Researcher: What is the target?

Modeller: Dual specificity protein phosphatase 22-A-like, from Archelosauria. The sequence may cover just one domain.

Researcher: Where is the site, given these sequences?

Target: MYLEFSLLFVTSQIVTGLYLGNIRDSEDHENLQRKGVTHILSVHNGAKPVLEDMTYLCISASDSSSQNLLQHFKESIQFIHECRLGGGACLVHCLAGVSRSTTVLVAYLMTVTELGWQSCLAATRAVRSYASPNPGFQQQLQDYENTLLREYRAWIRRDYGRNPFQDQEELQRLLGQQQPGDRDCSWLSSSAPTFPPPCRAGGSRWMSR

Starting 65-residue minibinder: DDEYVIRIMRARLADAGRALPDGRRRRMDEAFRLYAEALPNRPPDVSDDEFLLRFFDALERVAAQ

Structure prediction before any mutation:
Amino acid sequence: MYLEFSLLFVTSQIVTGLYLGNIRDSEDHENLQRKGVTHILSVHNGAKPVLEDMTYLCISASDSSSQNLLQHFKESIQFIHECRLGGGACLVHCLAGVSRSTTVLVAYLMTVTELGWQSCLAATRAVRSYASPNPGFQQQLQDYENTLLREYRAWIRRDYGRNPFQDQEELQRLLGQQQPGDRDCSWLSSSAPTFPPPCRAGGSRWMSR
Amino acid sequence: DDEYVIRIMRARLADAGRALPDGRRRRMDEAFRLYAEALPNRPPDVSDDEFLLRFFDALERVAAQ
């Protein structure tokens, strides 16, 4: 068993008061307290509160293209925004911190800025390069952009006022840092990966945990 | 999709190498090779994100050495 102190698990700050991570990050109480995290949005199968002094929103969801995340965007956006306006910080996480949590976080960023989903995702990937919604979630972000986004931007402005954070400027700065070619959404393109040669002789036995 | 998983594993490996640029890189490269070889034959109930988390945990074990 590893010590409670993680060396590689980095809770990614995307904008002021908003973090993206995996399930190991959500369990790292001391690190979350150091970062000022007060709210945890868990979006994975069997999501339930774990840390006693955190405020939770728990969404049970699989990492499947057929999983409807769009139905949860409004409550998620409200949870995140109220947290940040109250002076706290929110961790949005799933199991691996790659697909489900990224989808929800991008939906929030779209709602509090003037950017579309592809730009918000590209800015997120400038901080967490492996953040990547599955294809069904990408379609749901596009559907959100085409249907509910204008209404939800108006709702946020009506109920909470002008966004007091510099979210638009922070995301645009992150977009300026991305490497050439990354902005073409490489997760949409298909190319054969190059592997190292096979390892030493061993069975075809699947690795167990 | 295995190509998707491999792409994410490479990105994570590169991030790990930047965080810990010492002599542990060879062991991280070995972990990548082992997981990449296992990926096409994973049990059908292991999702992409569960497989990825197992790989991320393996990199953390190497880092803690």

Modeller: The binder's first and third helices meet target loops bearing Leu8, Phe9, Leu95, Val98 and Tyr130, with charged Arg24, Asp63 and Arg100 alongside. All structures and binding outcomes here are computed predictions, with nothing measured. Each step alters the template, meaning the best binder so far.

Researcher: How does binding respond to lysine in place of Glu3, glutamate in place of Arg12 and valine in place of Ala63?

Modeller: It is predicted to be greatly impaired, with no reliable pose. Arg12 in the template hydrogen-bonds to the backbone of target Leu8 and lies against Tyr130. A shorter, acidic side chain may manage neither, though the other substitutions could contribute.

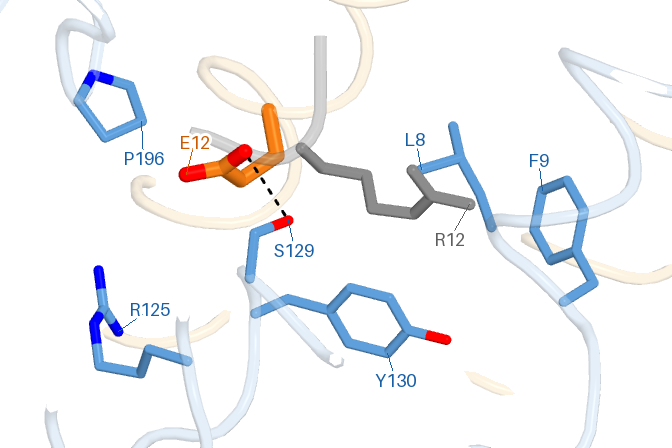
Glutamate in place of Arg12 near target Leu8 and Tyr130, with old side chains gray, new ones orange and target residues blue. Here and below, any dashes link polar atoms that lie close in one sampled model; a bond that most other predictions lack is treated as absent in the text.

Researcher: Do serine in place of Glu3, asparagine in place of Arg10, glutamate in place of Arg33 and isoleucine in place of Leu53 reduce affinity?

Modeller: Yes, predicted affinity falls sharply, and the binder's placement is uncertain. Leu53 rests on target Arg24 and Leu95, where isoleucine's branching might fit poorly. Arg33's contact with target Pro196 is also at stake.

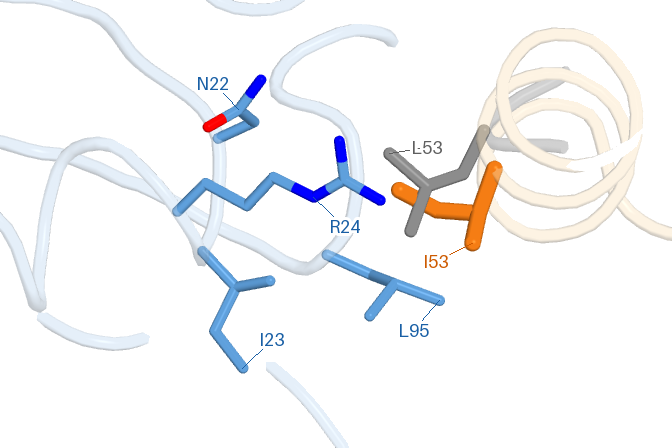
Isoleucine in place of Leu53, near target Arg24 and Leu95.

Researcher: Would you expect help from phenylalanine in place of Met28, methionine in place of Ala38, tyrosine in place of Phe56 and proline in place of Glu60?

Modeller: No, they should badly hinder engagement, and no dependable pose emerges. Glu60 hydrogen-bonds to target Leu8's backbone. Proline cannot supply that bond and may distort the third helix.

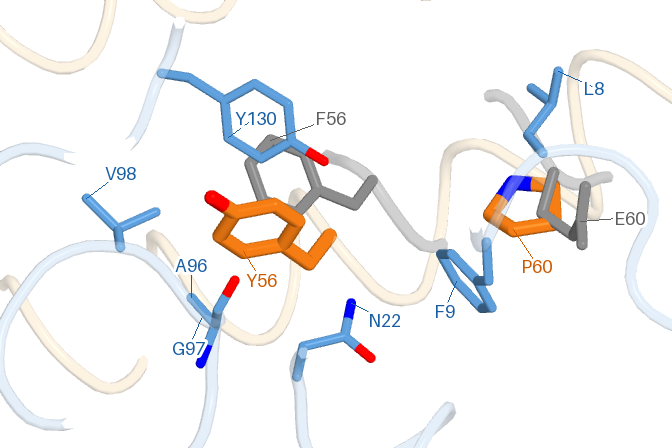
Tyrosine in place of Phe56 and proline in place of Glu60, overlaid on the template's pose near target Leu8, Phe9 and Tyr130.

Researcher: Characterise the outcome of asparagine in place of Asp48.

Modeller: Improved binding is predicted, so this becomes the template. Asp48 has no consistent target contact, while asparagine grazes target Asp63 in a shifted pose. Removing negative charge near that carboxylate plausibly eases repulsion.

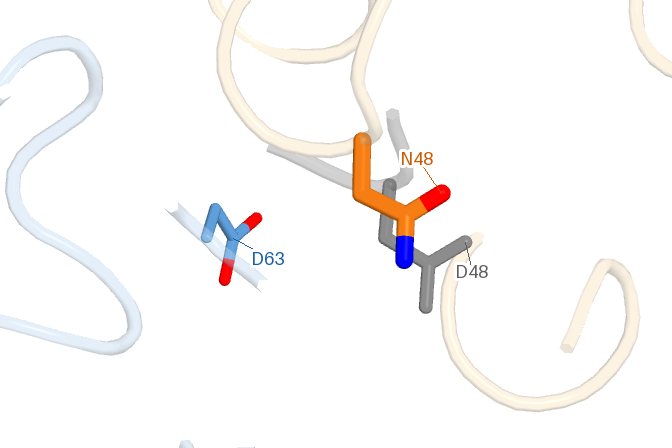
Asparagine in place of Asp48, near target Asp63.

Researcher: Is affinity reduced by tyrosine in place of Arg7, leucine in place of Ile8, valine in place of Leu52 and arginine in place of Ala63?

Modeller: Yes, the predicted drop is steep, with no trustworthy pose. Binder Ile8 and Leu52 both touch target Val98, and Ala63 nestles against target Leu7 and Leu8. Reshaping these nonpolar contacts together may spoil the fit.

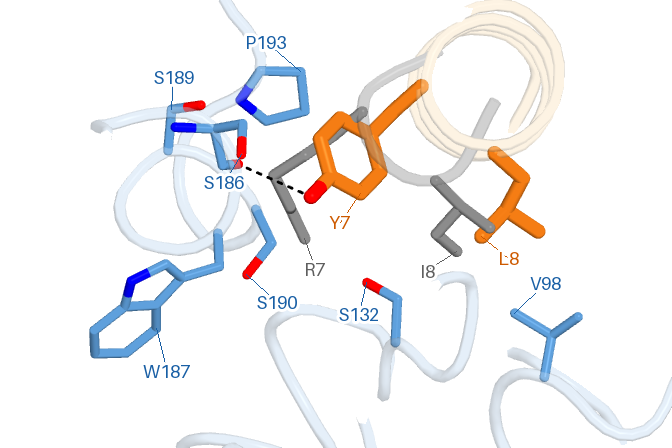
Tyrosine in place of Arg7 and leucine in place of Ile8, with target Val98 and Ser132.

Researcher: Should tyrosine in place of Glu3, aspartate in place of Arg12, valine in place of Phe56 and isoleucine in place of Glu60 aid engagement?

Modeller: No, they are expected to hinder it severely, leaving the pose unresolved. Glu60 now hydrogen-bonds to target Ser6 and the backbone of Leu7, Leu8 and Phe9, which isoleucine's side chain cannot do. The contacts of Arg12 and Phe56 with target Tyr130 may suffer too.

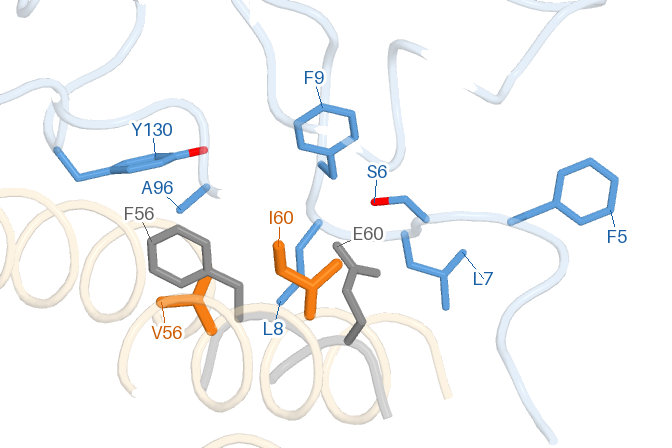
Isoleucine in place of Glu60 and valine in place of Phe56, overlaid on the template's pose near target Ser6, Leu8 and Tyr130.

Researcher: What follows from arginine in place of Tyr4, glutamate in place of Arg7 and glutamate in place of Asp15?

Modeller: Predicted binding improves, and all three carry forward. Asp15 only brushes target Ser129 and Tyr130, whereas the longer Glu15 hydrogen-bonds to Ser129's side chain and backbone and rests on Tyr130. That reach may explain the gain, though the pose also moves. Arg4 keeps tyrosine's bond to target Ser132's backbone but loses the one to Asn134. Position 7 has no stable contact either way.

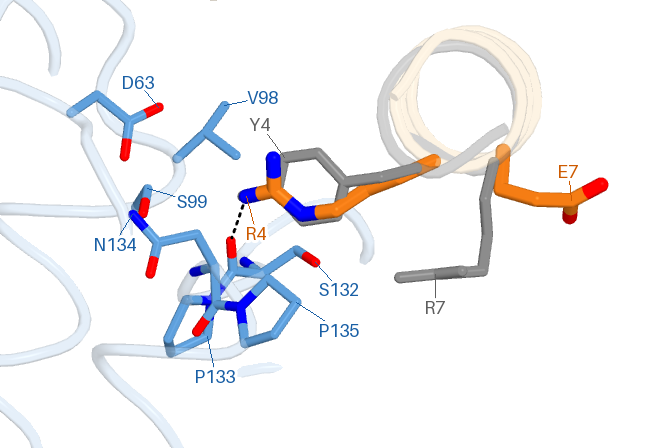
Arginine in place of Tyr4 and glutamate in place of Arg7, with target Ser132 and Asn134.

Researcher: Does affinity drop with phenylalanine in place of Ile8, tyrosine in place of Glu50, glutamate in place of Leu53 and isoleucine in place of Ala63?

Modeller: Yes, heavily in the prediction, which finds no convincing pose. Glutamate would put charge where Leu53 meets nonpolar target Leu95, and a ring may crowd Ile8's space beside target Val98.

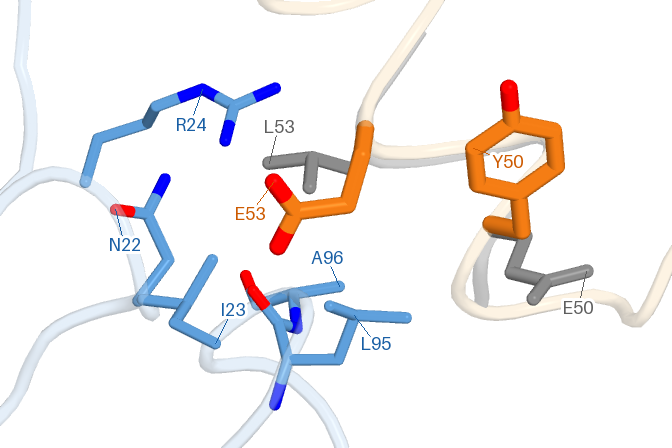
Glutamate in place of Leu53 and tyrosine in place of Glu50, overlaid on the template's pose near target Arg24 and Leu95.

Researcher: Would methionine in place of Glu15, methionine in place of Asp49 and phenylalanine in place of Leu52 help?

Modeller: No, they should hinder engagement greatly, and the pose is undetermined. Methionines cannot reproduce Glu15's hydrogen bonds to target Ser129 or Asp49's salt bridge with target Arg100, so both sites may need polar partners.

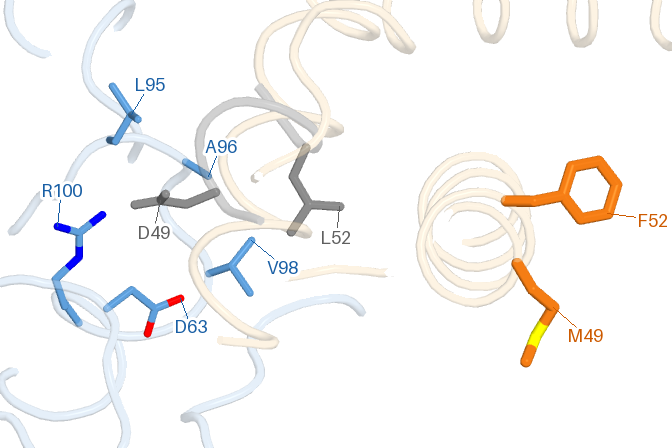
Methionine in place of Asp49 and phenylalanine in place of Leu52, overlaid on the template's pose near target Asp63, Val98 and Arg100.

Researcher: Characterise a step with methionine in place of Arg12, arginine in place of Asp29, serine in place of Asp49 and histidine in place of Phe56.

Modeller: Modelled binding improves, and all four join the template. Asp49 pairs with target Arg100 but sits near the like charge of Asp63. Neutral Ser49 hydrogen-bonds to both, probably a better compromise.

Met12 gives up arginine's backbone bond but lies against target Phe9 and Tyr130. His56 trades contacts with target Ala96, Val98 and Tyr130 for Phe9 and a hydrogen bond to Asn22. As the pose shifts, binder Arg29, Leu13 and Arg25 gain contact with target Trp187. No one substitution can claim the credit.

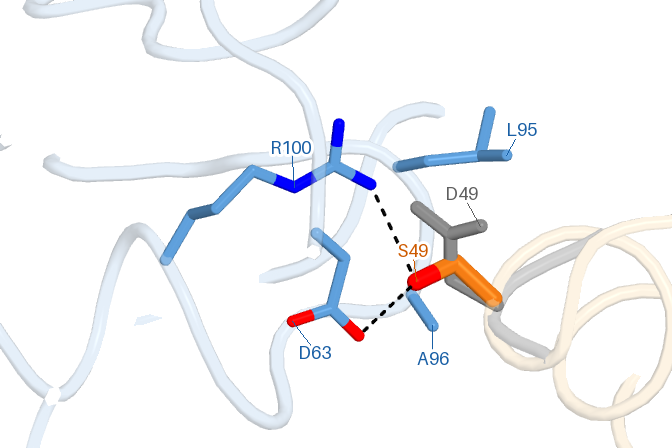
Serine in place of Asp49 near target Asp63 and Arg100, with the old binder overlaid on the new pose.

Researcher: Do glycine in place of Arg4, leucine in place of Ala14, histidine in place of Arg18 and aspartate in place of Glu60 lower affinity?

Modeller: Yes, computed affinity decreases greatly. Asp60 touches target Phe9 but loses Glu60's hydrogen bonds, suggesting that length matters as well as charge. Gly4 loses the bond to target Ser132. Leu14's new contacts with target Arg183, Cys185 and Leu188 do not compensate.

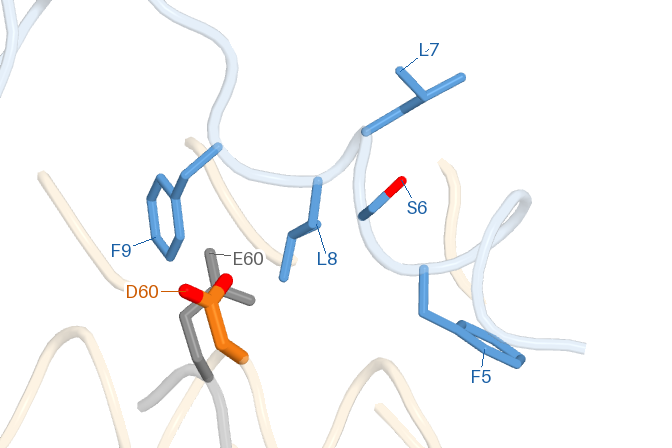
Aspartate in place of Glu60, beside target Ser6, Leu7, Leu8 and Phe9.

Researcher: Would you expect valine in place of Arg10, leucine in place of Asp57 and tyrosine in place of Leu59 to help?

Modeller: No, engagement should suffer badly, with no credible pose. Leucine cannot form Asp57's salt bridge with target Arg24, and tyrosine may be too bulky where Leu59 meets target Phe9.

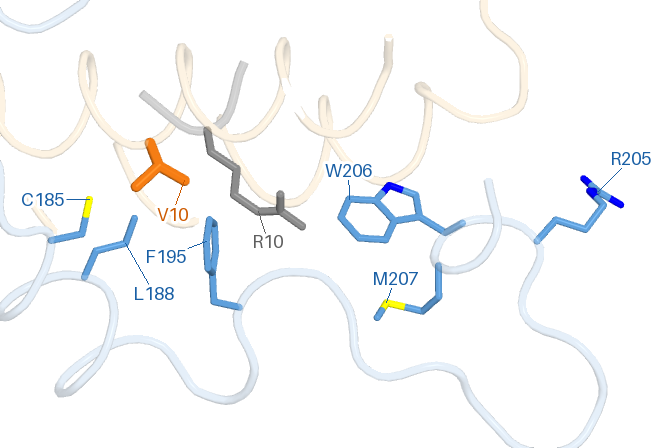
Valine in place of Arg10, with target Cys185 and Leu188.

Researcher: What is the outcome of glycine in place of Arg29?

Modeller: Predicted binding is about unchanged, and the template stays. Arginine leans on target Trp187 while glycine scarcely reaches it, so this contact appears dispensable.

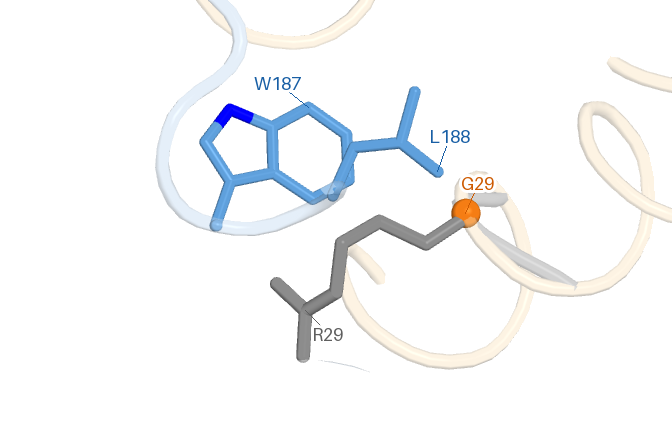
Glycine in place of Arg29 near target Trp187 and Leu188, with the old binder overlaid on the new pose.

Researcher: Is affinity lowered by arginine in place of Met12, arginine in place of Glu30, aspartate in place of Ser49 and arginine in place of Glu60?

Modeller: Yes, predicted affinity decreases. Arg60 touches target Phe9 but loses the hydrogen bonds to that loop, and Asp49 restores the like-charge pairing with target Asp63. Either could outweigh Arg12's new bond to target Tyr130.

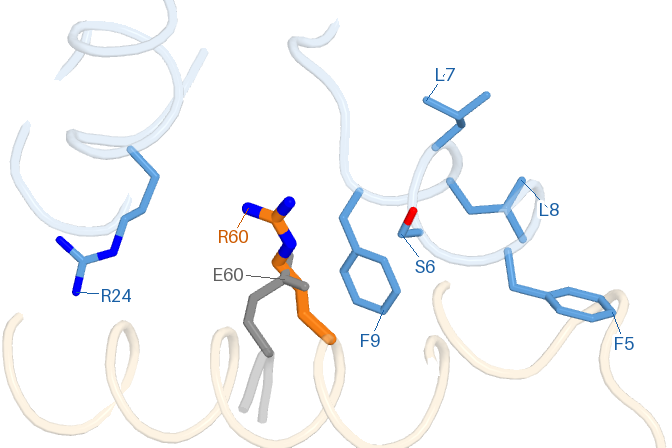
Arginine in place of Glu60, with target Ser6, Leu8 and Phe9.

Researcher: Should valine in place of Ile8, glutamine in place of Ala14, leucine in place of Asp57 and phenylalanine in place of Leu59 help?

Modeller: No, they are predicted to hinder engagement strongly. Gln14 gains hydrogen bonds to the backbone of target Arg183 and Asp184, but Leu57 forfeits its salt bridge and Val8 loses target Ser132. Glu60 pairs with target Arg24 and loses its bond to Leu7, perhaps loosening its hold on that loop.

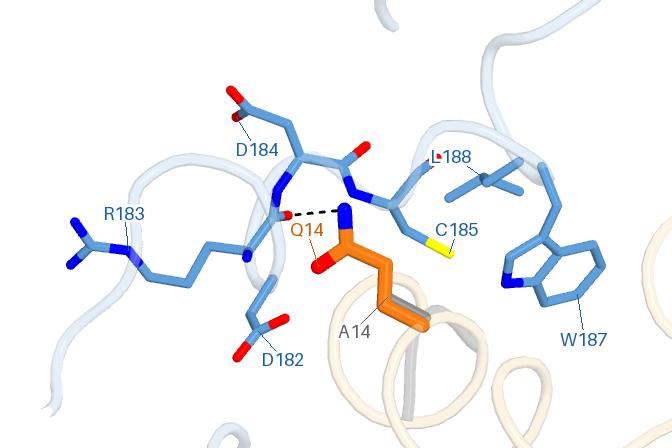
Glutamine in place of Ala14, near target Arg183, Asp184 and Cys185.

Researcher: Characterise lysine in place of Arg4, glutamine in place of Ala14, tyrosine in place of Arg33 and lysine in place of Leu59.

Modeller: Predicted binding is much impaired. Lys4 bonds to target Ser132 but loses Asn134, and Tyr33 gains a backbone bond to target Ser189. Lys59 abandons target Phe9, as does Met12, so lost nonpolar packing is a plausible cause.

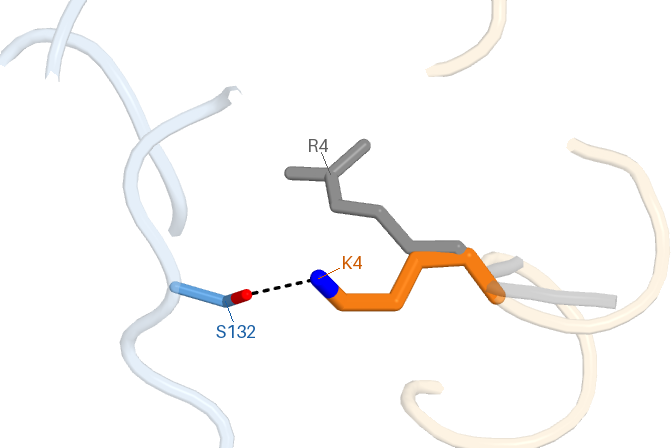
Lysine in place of Arg4 beside target Ser132, with the old binder overlaid on the new pose.

Researcher: Does leucine in place of Ala16 reduce affinity?

Modeller: No, modelled affinity seems steady, and the template stands. Alanine touches target Leu8, while leucine reaches Phe9 and Tyr130. Meanwhile Met12 loses target Phe9 and His56 its bond to Asn22, so gains and losses may cancel.

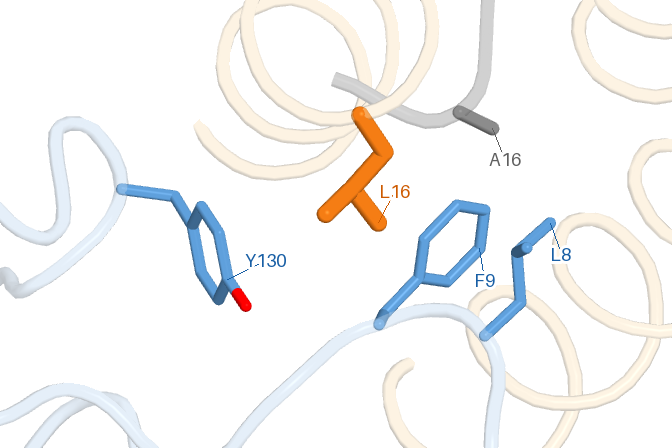
Leucine in place of Ala16, with target Leu8, Phe9 and Tyr130.

Researcher: Would glutamine in place of Arg4, proline in place of Ala16, serine in place of Ala19 and tyrosine in place of Glu50 help?

Modeller: No, they should greatly hinder engagement, and no pose is reliable. Both alanines touch target Leu8, and proline may kink the helix that carries them.

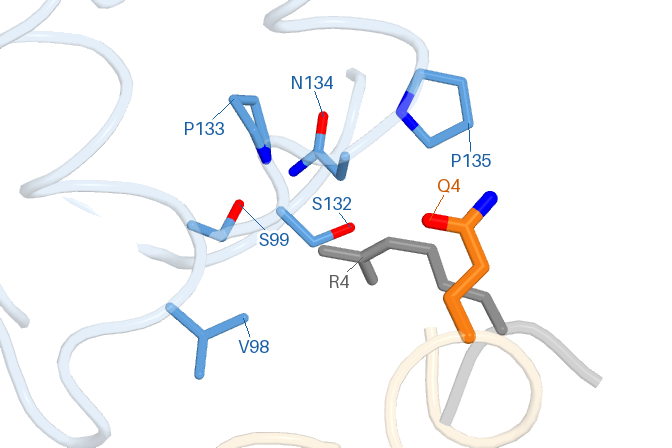
Glutamine in place of Arg4, overlaid on the template's pose near target Ser132 and Asn134.

Researcher: Which design comes out best?

Modeller: The template carrying Arg4, Glu7, Met12, Glu15, Arg29, Asn48, Ser49 and His56. It is predicted to bind far better than the start, with a confidently modelled interface.

Its sequence: DDERVIEIMRAMLAEAGRALPDGRRRRMREAFRLYAEALPNRPPDVSNSEFLLRFHDALERVAAQ

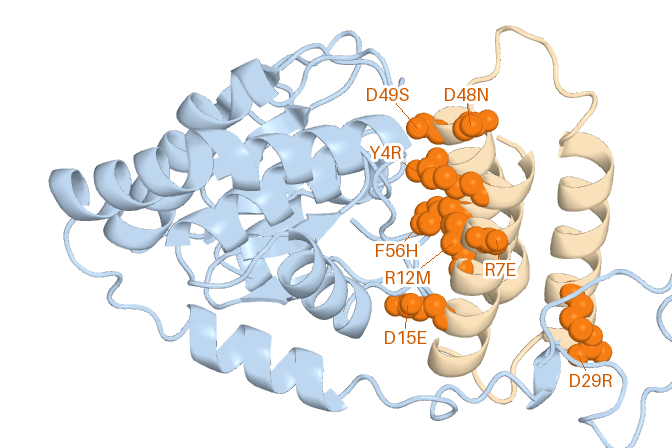
The final complex, target pale blue and binder pale orange, with side chains that differ from the start as orange spheres.

Researcher: What does this target want from a binder?

Modeller: The predictions favor nonpolar side chains at binder positions 12, 16, 59 and 63 around target Leu8 and Phe9, and at 8, 52 and 53 against target Val98 and Leu95. They favor polar partners with the right reach: Glu60 for the target's Ser6 to Phe9 loop, Glu15 for Ser129, Arg4 for Ser132, His56 for Asn22 and Asp57 for Arg24. Near target Asp63, they prefer neutral polar residues at binder positions 48 and 49.

They disfavor replacing Glu60 or Asp57, putting proline into the contact helices, and adding bulk or charge at snug nonpolar contacts. Most of these preferences are inferred from grouped substitutions, and only Asn48 shows a predicted gain on its own.